# Nanobody mutations at the interface with a mycobacterial DUF222 protein

The target is a DUF222 domain-containing protein from Mycobacterium sp. URHB0044, possibly a single domain of it.

Target sequence: MFDGSECELIEVMGEATRDESTATAQRLLAVGRLYARRAVELAQWNTWRTDVTAEVAAEVSAAQNVSHARAVGQINYGRTLCERLPMVATVFLRGTIDFRMVSTIIA

Starting nanobody (numbered sequentially, not by an antibody scheme): QVQLVESGGGLVQVGGSLRLSCVVSGSNFIFSSVGWYRQAPGKRREMVADINPFDVTEYAGSVKGRFTISRDNAKKTSYLQMNNVKPEDTGVYYCRLDLRYDYWGQGTQVTVSS

Structure prediction before any mutation:
């Protein structure tokens, strides 16, 4: 029997929303940090023919079972958050803003 | 399950140094902000230092230049290096992990003697 109050349902919705935002932030930031690591590694070996974005997108696609285009999109968001907007990334990690807000800020 | 364990507290002479550690288990430490807070008897818990996932640090004015916060993501540990300690630094020091939820350790006592 569900015996929760309307207040309990609202509380559950709020917690779930925050958790979703936090998880999205972690996923995008992990992609951004992977890009940074691969960029350094490839520069060390002077592999001028290797596209860093293409290599990371393949890894993201495999790890997340997403298309190449979606993987590239995540790289763009992850890099922007890591490289240019670390304060936004910190707020996103806390789950106090959602992905739609983040995408608007970056756009 | 997230657990935070502080250590390194104890008795230290005025002007001395002490290093506190906070070891974290069961969390995504890499993307968490880590903070150190302190509470003297009868006072509110106050922020001392904070380090975010991008190694950006913030300090309370009363400790700036004397304390240094750091993190070691491989060991899931944050450190608070306390130099040139003063009597007003006496209190219980807590570490805080700020991600989806606030997680707090149980605290470690620091007592500055003259």
């Amino acid at each position: 029997m569900f015996d929760g109050s309307e207040c309990e349902l609202i509380e559950v919705m709020g917690e779930a929303t925050r958790d979703e935002s936090t998880a999205t932030a972690q996923r995008l930031l992990a992609v951004g940090r992977l890009y940074a690591r691969r960029a350094v590694e490839l520069a060390q070996w002077n592999t001028w023919r290797t596209d860093v974005t293409a290599e990371v997108a393949a890894e993201v696609s495999a790890a997340q079972n997403v298309s190449h285009a979606r993987a590239v999109g995540q790289i763009n968001y992850g890099r922007t958050l890591c490289e240019r907007l670390p304060m936004v990334a910190t707020v996103f990690l806390r789950g106090t803003i959602d992905f739609r807000m983040v995408s608007t800020i970056i756009a | 399950q997230v657990q935070l364990v502080e250590s390194g507290g104890g008795l230290v002479q005025v002007g001395g140094s002490l290093r506190l550690s906070c070891v974290v288990s069961g969390s995504n430490f890499i993307f968490s902000s880590v903070g150190w807070y302190r509470q003297a008897p009868g006072k509110r818990r106050e922020m001392v230092a904070d380090i975010n996932p991008f190694d950006v640090t913030e300090y309370a004015g009363s400790v700036k230049g004397r304390f240094t916060i750091s993190r070691d993501n491989a060991k899931k540990t944050s450190y608070l290096q306390m130099n040139n300690v003063k009597p007003e630094d006496t209190g219980v020091y807590y570490c805080r992990l700020d991600l989806r939820y606030d997680y707090w350790g149980q605290g470690t006592q620091v007592t500055v003697s003259s």

All structures and outcomes here are computed predictions, and none is measured by experiment.

## Binder CDR2 and the neighbouring loops

Round 1 tests p.Phe54Ser + p.Leu99Pro on the starting design, and the modelled interface deteriorates. In the baseline, Phe54 in CDR2 rests on target Pro86 and Ala89, while Leu99 in CDR3 lies against target Leu93. The variant has no reliable pose. Serine gives up nonpolar surface and proline constrains the backbone, so either could be responsible.

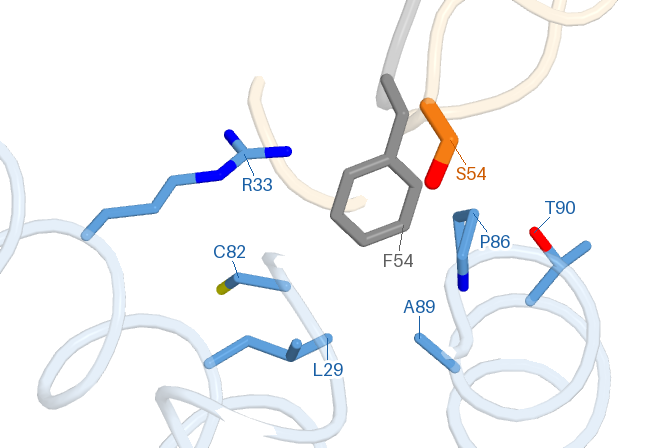
The p.Phe54Ser site near target Pro86 and Ala89, with the old side chain in gray, the new one in orange and target residues in blue. These views use one predicted model apiece and draw its polar contacts as dashes; the text counts only contacts that most of the models share.

In round 2, p.Phe31Glu + p.Phe54Tyr decreases predicted affinity. Phe31 in CDR1 normally covers a largely nonpolar patch formed by target Gln26, Leu29, Ala30, Arg33 and Leu93. Burying a carboxylate there is probably costly despite the nearby arginine, but the variant cannot be placed confidently and the hydroxyl added at position 54 may also matter.

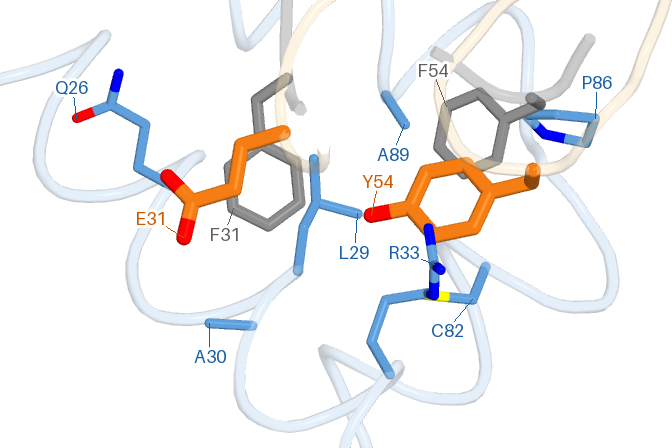
Mutations p.Phe31Glu + p.Phe54Tyr, with target Gln26, Leu29, Arg33, Pro86 and Ala89.

The round 3 variant, p.Phe54Met + p.Arg100Tyr, is expected to be a weaker binder. Baseline Arg100 in CDR3 lies along target Asp19 and Thr22 and makes a backbone hydrogen bond to target Arg18. The pair removes both its positive charge and the rigid ring at position 54, and no dependable binding arrangement emerges.

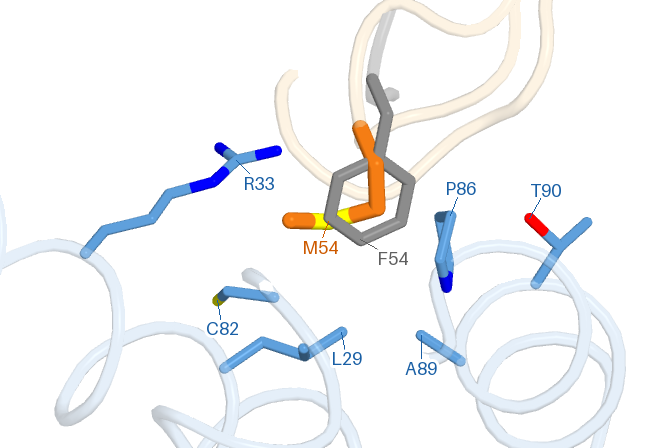
The p.Phe54Met site beside target Leu29, Pro86 and Ala89.

With p.Asn52Asp + p.Leu99Tyr in round 4, predicted affinity decreases. Binder Asn52 in CDR2 has no persistent target contact, whereas Leu99 meets target Leu93. The added charge or the bulkier ring might interfere, but the pose is too uncertain to tell.

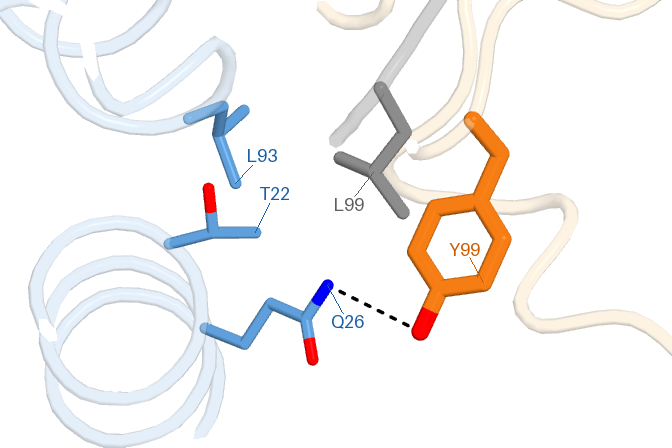
The p.Leu99Tyr site with target Thr22, Gln26 and Leu93.

Round 5 introduces p.Ile30Ser + p.Phe54Trp, and the modelled interface deteriorates. Ile30 in CDR1 only grazes target Arg33, and tryptophan puts a larger ring where Phe54 meets target Pro86 and Ala89. Without a credible pose, neither mutation can be singled out. The starting design remains the baseline.

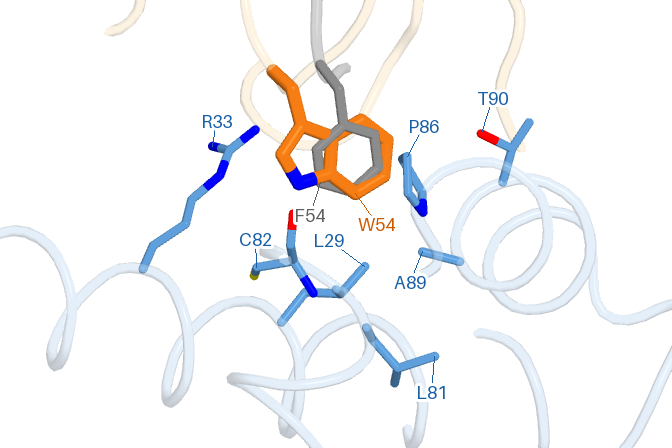
The p.Phe54Trp site among target Leu29, Cys82, Pro86 and Ala89.

## Binder CDR1 and CDR3

In round 6, p.Asn28Gln + p.Tyr101His greatly increases predicted affinity. Gln28 in CDR1 keeps the hydrogen bond that asparagine makes to target Gln26. In CDR3, a faint contact between Tyr101 and target Asp19 gives way to an equally faint one between His101 and target Glu15.

The clearer change is next door, where binder Arg100 stops packing on target Asp19 and gains a salt bridge to target Glu15. In the new model it pairs with both acidic residues. That plausibly explains the gain, although either mutation could be the cause. Both enter the baseline.

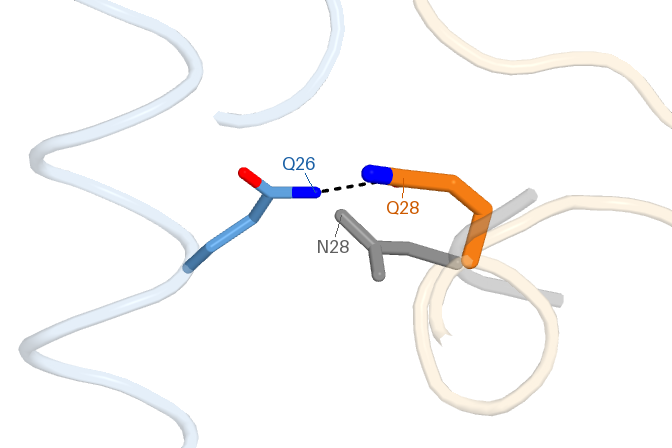
The p.Asn28Gln site and target Gln26.

For p.Phe31Trp + p.Leu99Ile in round 7, the modelled interface deteriorates. Trp31 covers the same patch as phenylalanine, but Ile99 only brushes target Thr22 and Leu93, against which leucine now packs. Binder Asn52 gains a hydrogen bond to target Thr90, and Phe54 reaches target Cys82. These additions do not compensate, and the contacts leave open whether the larger ring or the looser CDR3 is responsible.

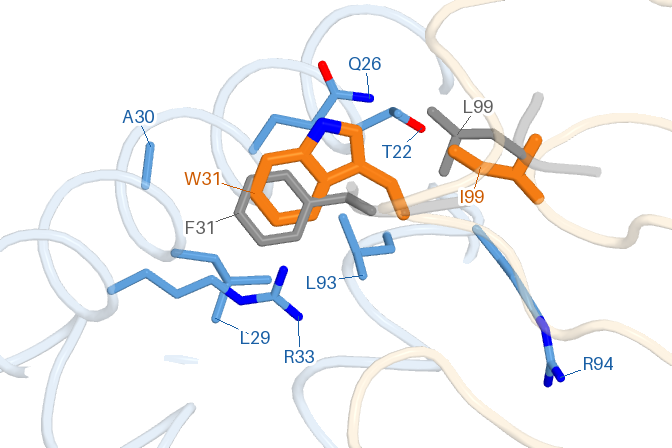
Mutations p.Phe31Trp + p.Leu99Ile, with target Thr22, Gln26, Leu29, Arg33 and Leu93.

Round 8, p.Phe31Gly + p.Phe54Pro, yields what is expected to be a much weaker binder. It removes the ring covering the patch around target Ala30 along with the one now resting on target Leu29, Pro86 and Ala89. The loss of so much nonpolar surface, together with altered loop flexibility, probably explains why no convincing pose remains.

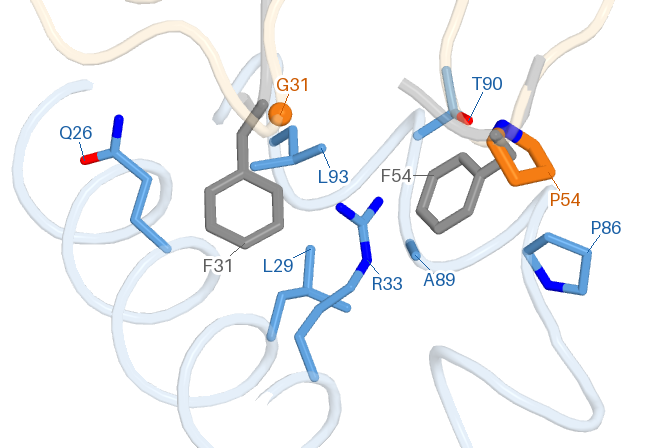
Mutations p.Phe31Gly + p.Phe54Pro laid onto the earlier design's pose, near target Leu29, Arg33, Pro86 and Leu93.

Round 9 tests p.Arg100Tyr alone, and predicted affinity decreases sharply. Baseline Arg100 forms salt bridges with target Glu15 and Asp19 and packs against target Arg18 and Thr22. Tyrosine cannot form those ion pairs, and the pose becomes uncertain. The acidic residues appear to outweigh any repulsion from nearby target Arg18.

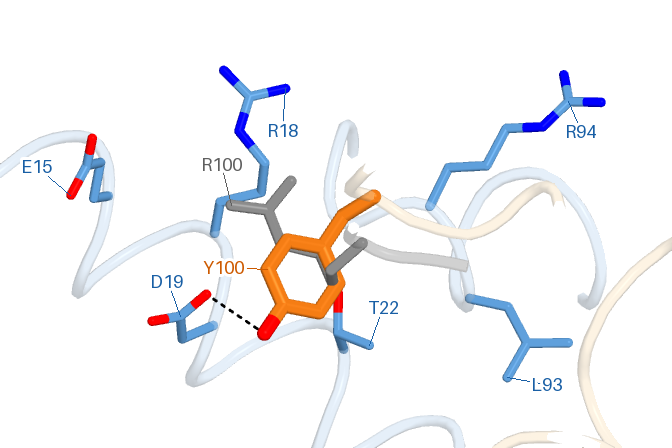
The p.Arg100Tyr site with target Glu15, Arg18, Asp19 and Thr22.

The modelled interface deteriorates severely with p.Pro53Lys + p.Arg100Asn in round 10. Pro53 in CDR2 makes a backbone hydrogen bond to target Arg33, so lysine may bring like charges together. Asparagine is too short and neutral to replace the Arg100 salt bridges. No reliable pose separates these possibilities, and the round 6 design stays the baseline.

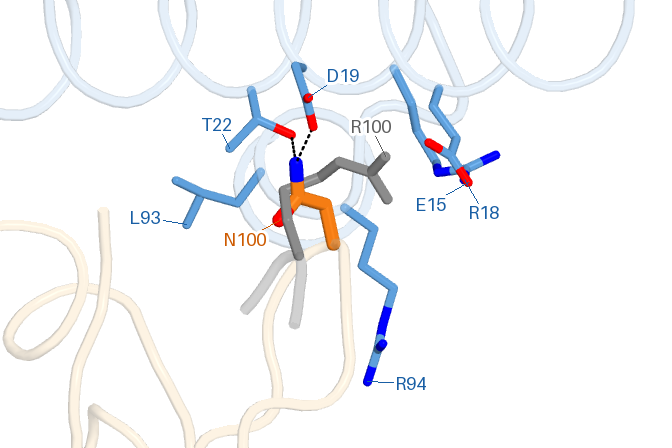
The p.Arg100Asn site facing target Glu15, Arg18 and Asp19.

## Binder positions 52–54 and 98–100

In round 11, p.Pro53Trp improves the modelled interface. Tryptophan retains the backbone hydrogen bond to target Arg33, adds one to target Thr90, and packs against target Leu29, Arg33, Pro86, Ala89 and Leu93. A broad ring with a hydrogen-bond donor seems well matched to this mostly nonpolar surface with a polar rim.

Binder Phe54 gives up target Leu29 and Ala89 and now rests on target Pro86 and Met87, while Arg100 gains packing on target Arg94. The mutation is carried forward.

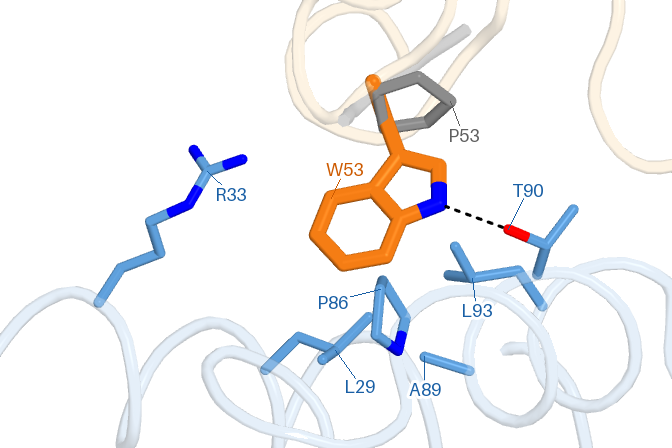
The p.Pro53Trp site among target Leu29, Arg33, Pro86, Ala89, Thr90 and Leu93.

Round 12 combines p.Phe54Leu + p.Asp98Ser and leaves predicted affinity essentially unchanged. Leu54 keeps target Pro86 but misses Met87. Binder Trp53 loses target Pro86, and Gln28 gains packing on target Gln26. In CDR3, Asp98 no longer has the salt bridge to target Arg94 seen in the starting design, and serine makes no lasting contact either. The baseline is kept.

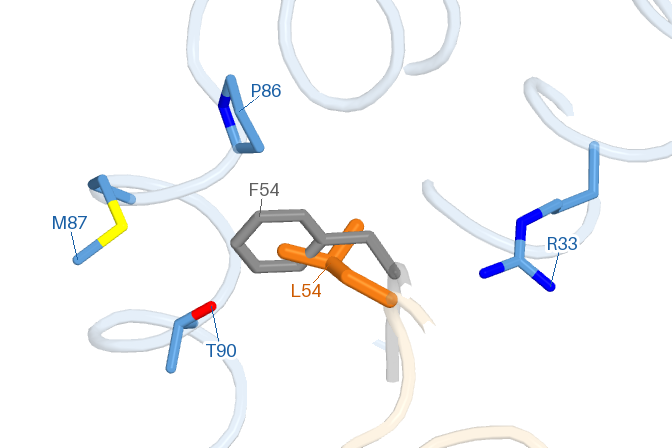
The p.Phe54Leu site with target Arg33, Pro86, Met87 and Thr90.

With p.Leu99Phe + p.Arg100Gly, the round 13 variant is expected to be a far weaker binder. Phe99 keeps target Thr22 and trades Leu93 for Gln26. Gly100 merely skims target Arg94, forfeiting the salt bridges to target Glu15 and Asp19. Binder Asp98 pairs with target Arg94 again, but this apparently cannot make up for the missing arginine.

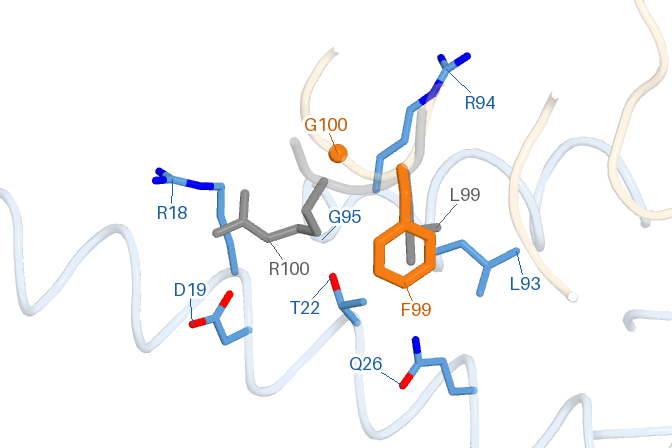
Mutations p.Leu99Phe + p.Arg100Gly, with target Arg18, Asp19, Thr22, Gln26 and Arg94.

Predicted affinity decreases in round 14 with p.Asn52Asp + p.Phe54Leu. Neither residue at binder position 52 contacts the target consistently. Leu54 again misses target Met87, Trp53 loses target Pro86, and Arg100 loses target Arg94. Thinner packing is a plausible cause, though the new charge may contribute.

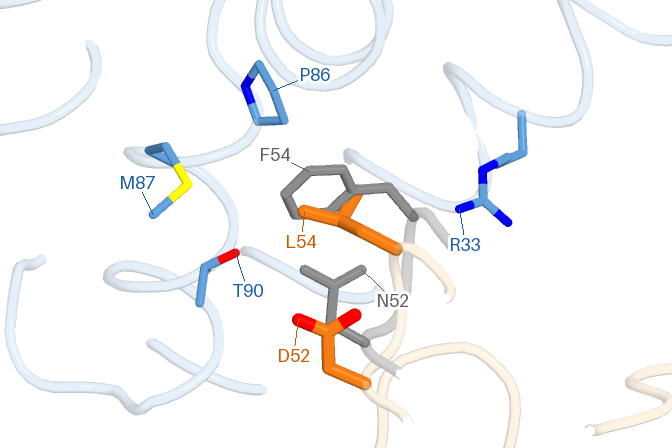
Mutations p.Asn52Asp + p.Phe54Leu near target Arg33, Pro86, Met87 and Thr90.

Round 15 tests p.Leu99Val, and the modelled interface holds about steady. The shorter side chain withdraws from target Thr22 and Leu93 and only grazes target Gln26 and Arg94, while binder Gln28 gains packing on Gln26. Leucine's contacts therefore seem dispensable in this setting. The baseline does not change.

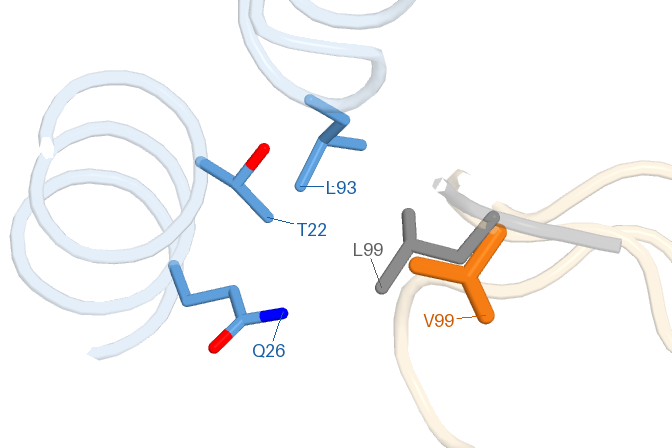
The p.Leu99Val site beside target Thr22, Gln26 and Leu93.

In round 16, p.Phe54Leu alone decreases predicted affinity. Position 54 loses target Met87 and neighbouring Trp53 loses target Pro86, suggesting that the phenyl ring both extends the contact and helps seat the tryptophan. This mutation could account for the round 14 result, and the comparison with round 12 hints that p.Asp98Ser offsets its cost.

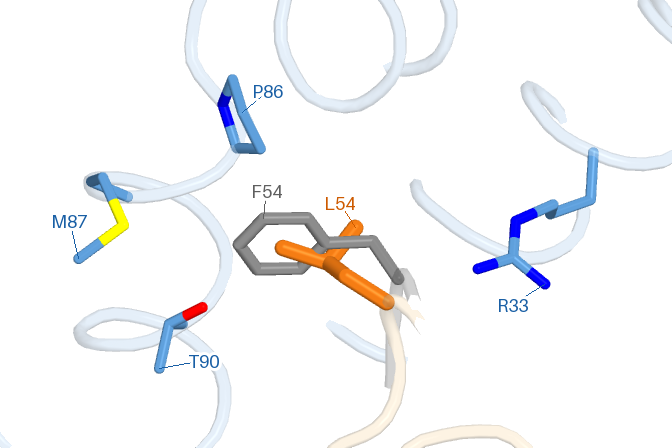
The p.Phe54Leu site near target Pro86, Met87 and Thr90.

The round 17 pair, p.Asp98Ser + p.Leu99Ser, increases predicted affinity. Position 98 has no steady target contact before or after, and Ser99 exchanges leucine's packing on target Thr22 and Leu93 for a light touch on target Arg94. The contacts do not explain the gain. Small neutral residues might let CDR3 settle more easily, but this pair does not reveal each mutation's share. Both join the baseline.

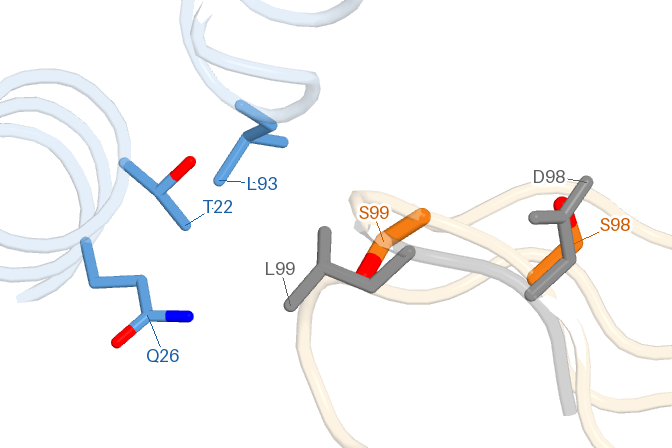
Mutations p.Asp98Ser + p.Leu99Ser, with target Thr22, Gln26 and Leu93.

Round 18 applies p.Phe31Ala + p.Ser99Thr, and the modelled interface deteriorates markedly, leaving no trustworthy pose. Alanine is too small to span target Gln26, Leu29, Ala30, Arg33 and Leu93 as Phe31 does. This seems a likelier cause than adding a methyl group to the lightly engaged Ser99, although the two are not tested separately.

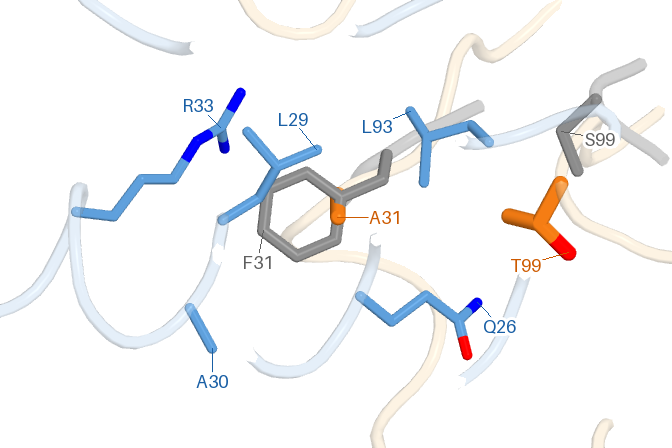
Mutations p.Phe31Ala + p.Ser99Thr among target Gln26, Leu29, Ala30, Arg33 and Leu93.

In round 19, p.Phe54Leu + p.Arg100Val greatly decreases predicted affinity. Val100 still packs on target Arg18 and Thr22 but cannot pair with target Glu15 or Asp19. Leu54 misses target Met87, and Trp53 again loses target Pro86. The drop exceeds that of p.Phe54Leu alone on the previous baseline, suggesting that packing cannot replace the charge at position 100.

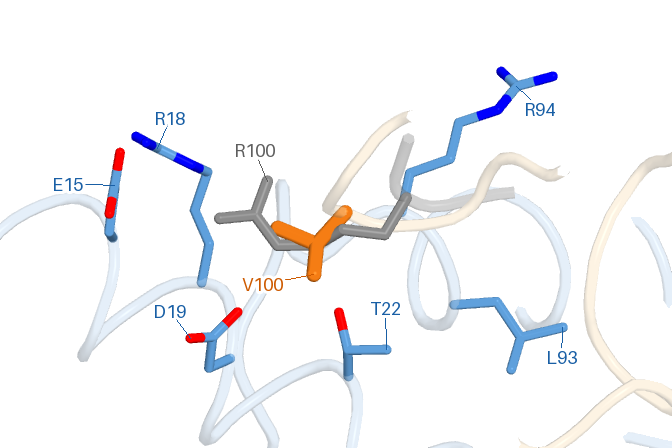
The p.Arg100Val site with target Glu15, Arg18, Asp19 and Thr22.

## The whole interface

The best design is that of round 17, carrying p.Asn28Gln + p.Pro53Trp + p.Asp98Ser + p.Leu99Ser + p.Tyr101His. Its interface is modelled with confidence, and it is expected to be a much stronger binder than the starting nanobody.

Final sequence: QVQLVESGGGLVQVGGSLRLSCVVSGSQFIFSSVGWYRQAPGKRREMVADINWFDVTEYAGSVKGRFTISRDNAKKTSYLQMNNVKPEDTGVYYCRLSSRHDYWGQGTQVTVSS

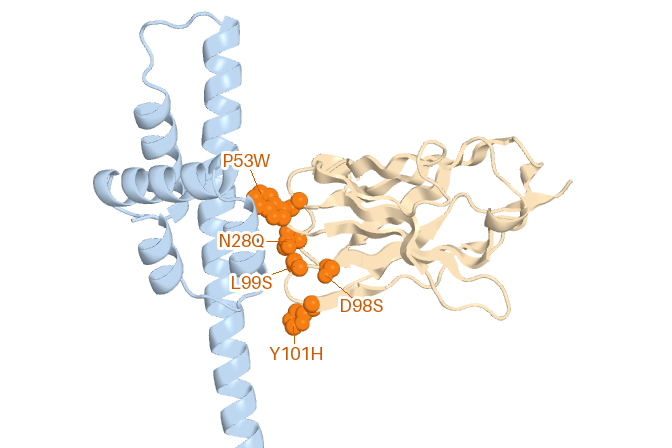
The whole final complex, with the target in pale blue, the binder in pale orange and side chains that differ from the start as orange spheres.

The predictions favor aromatic coverage of the target's nonpolar helical surface, combined with a long, positively charged side chain at its acidic site. Binder Phe31 covers target Leu29, Ala30 and Leu93. Trp53 reaches from target Leu29 to Ala89 and hydrogen-bonds to Arg33 and Thr90, and Phe54 extends the contact over target Pro86 and Met87. Binder Arg100 pairs with target Glu15 and Asp19.

Around this core, the models favor Gln28 beside target Gln26 together with His101, and they accept small neutral residues at binder positions 98 and 99. They argue most directly against losing the arginine at position 100 or replacing the ring at position 54 with leucine. Small or charged residues at position 31 also look unfavorable, though that evidence comes only from paired mutations.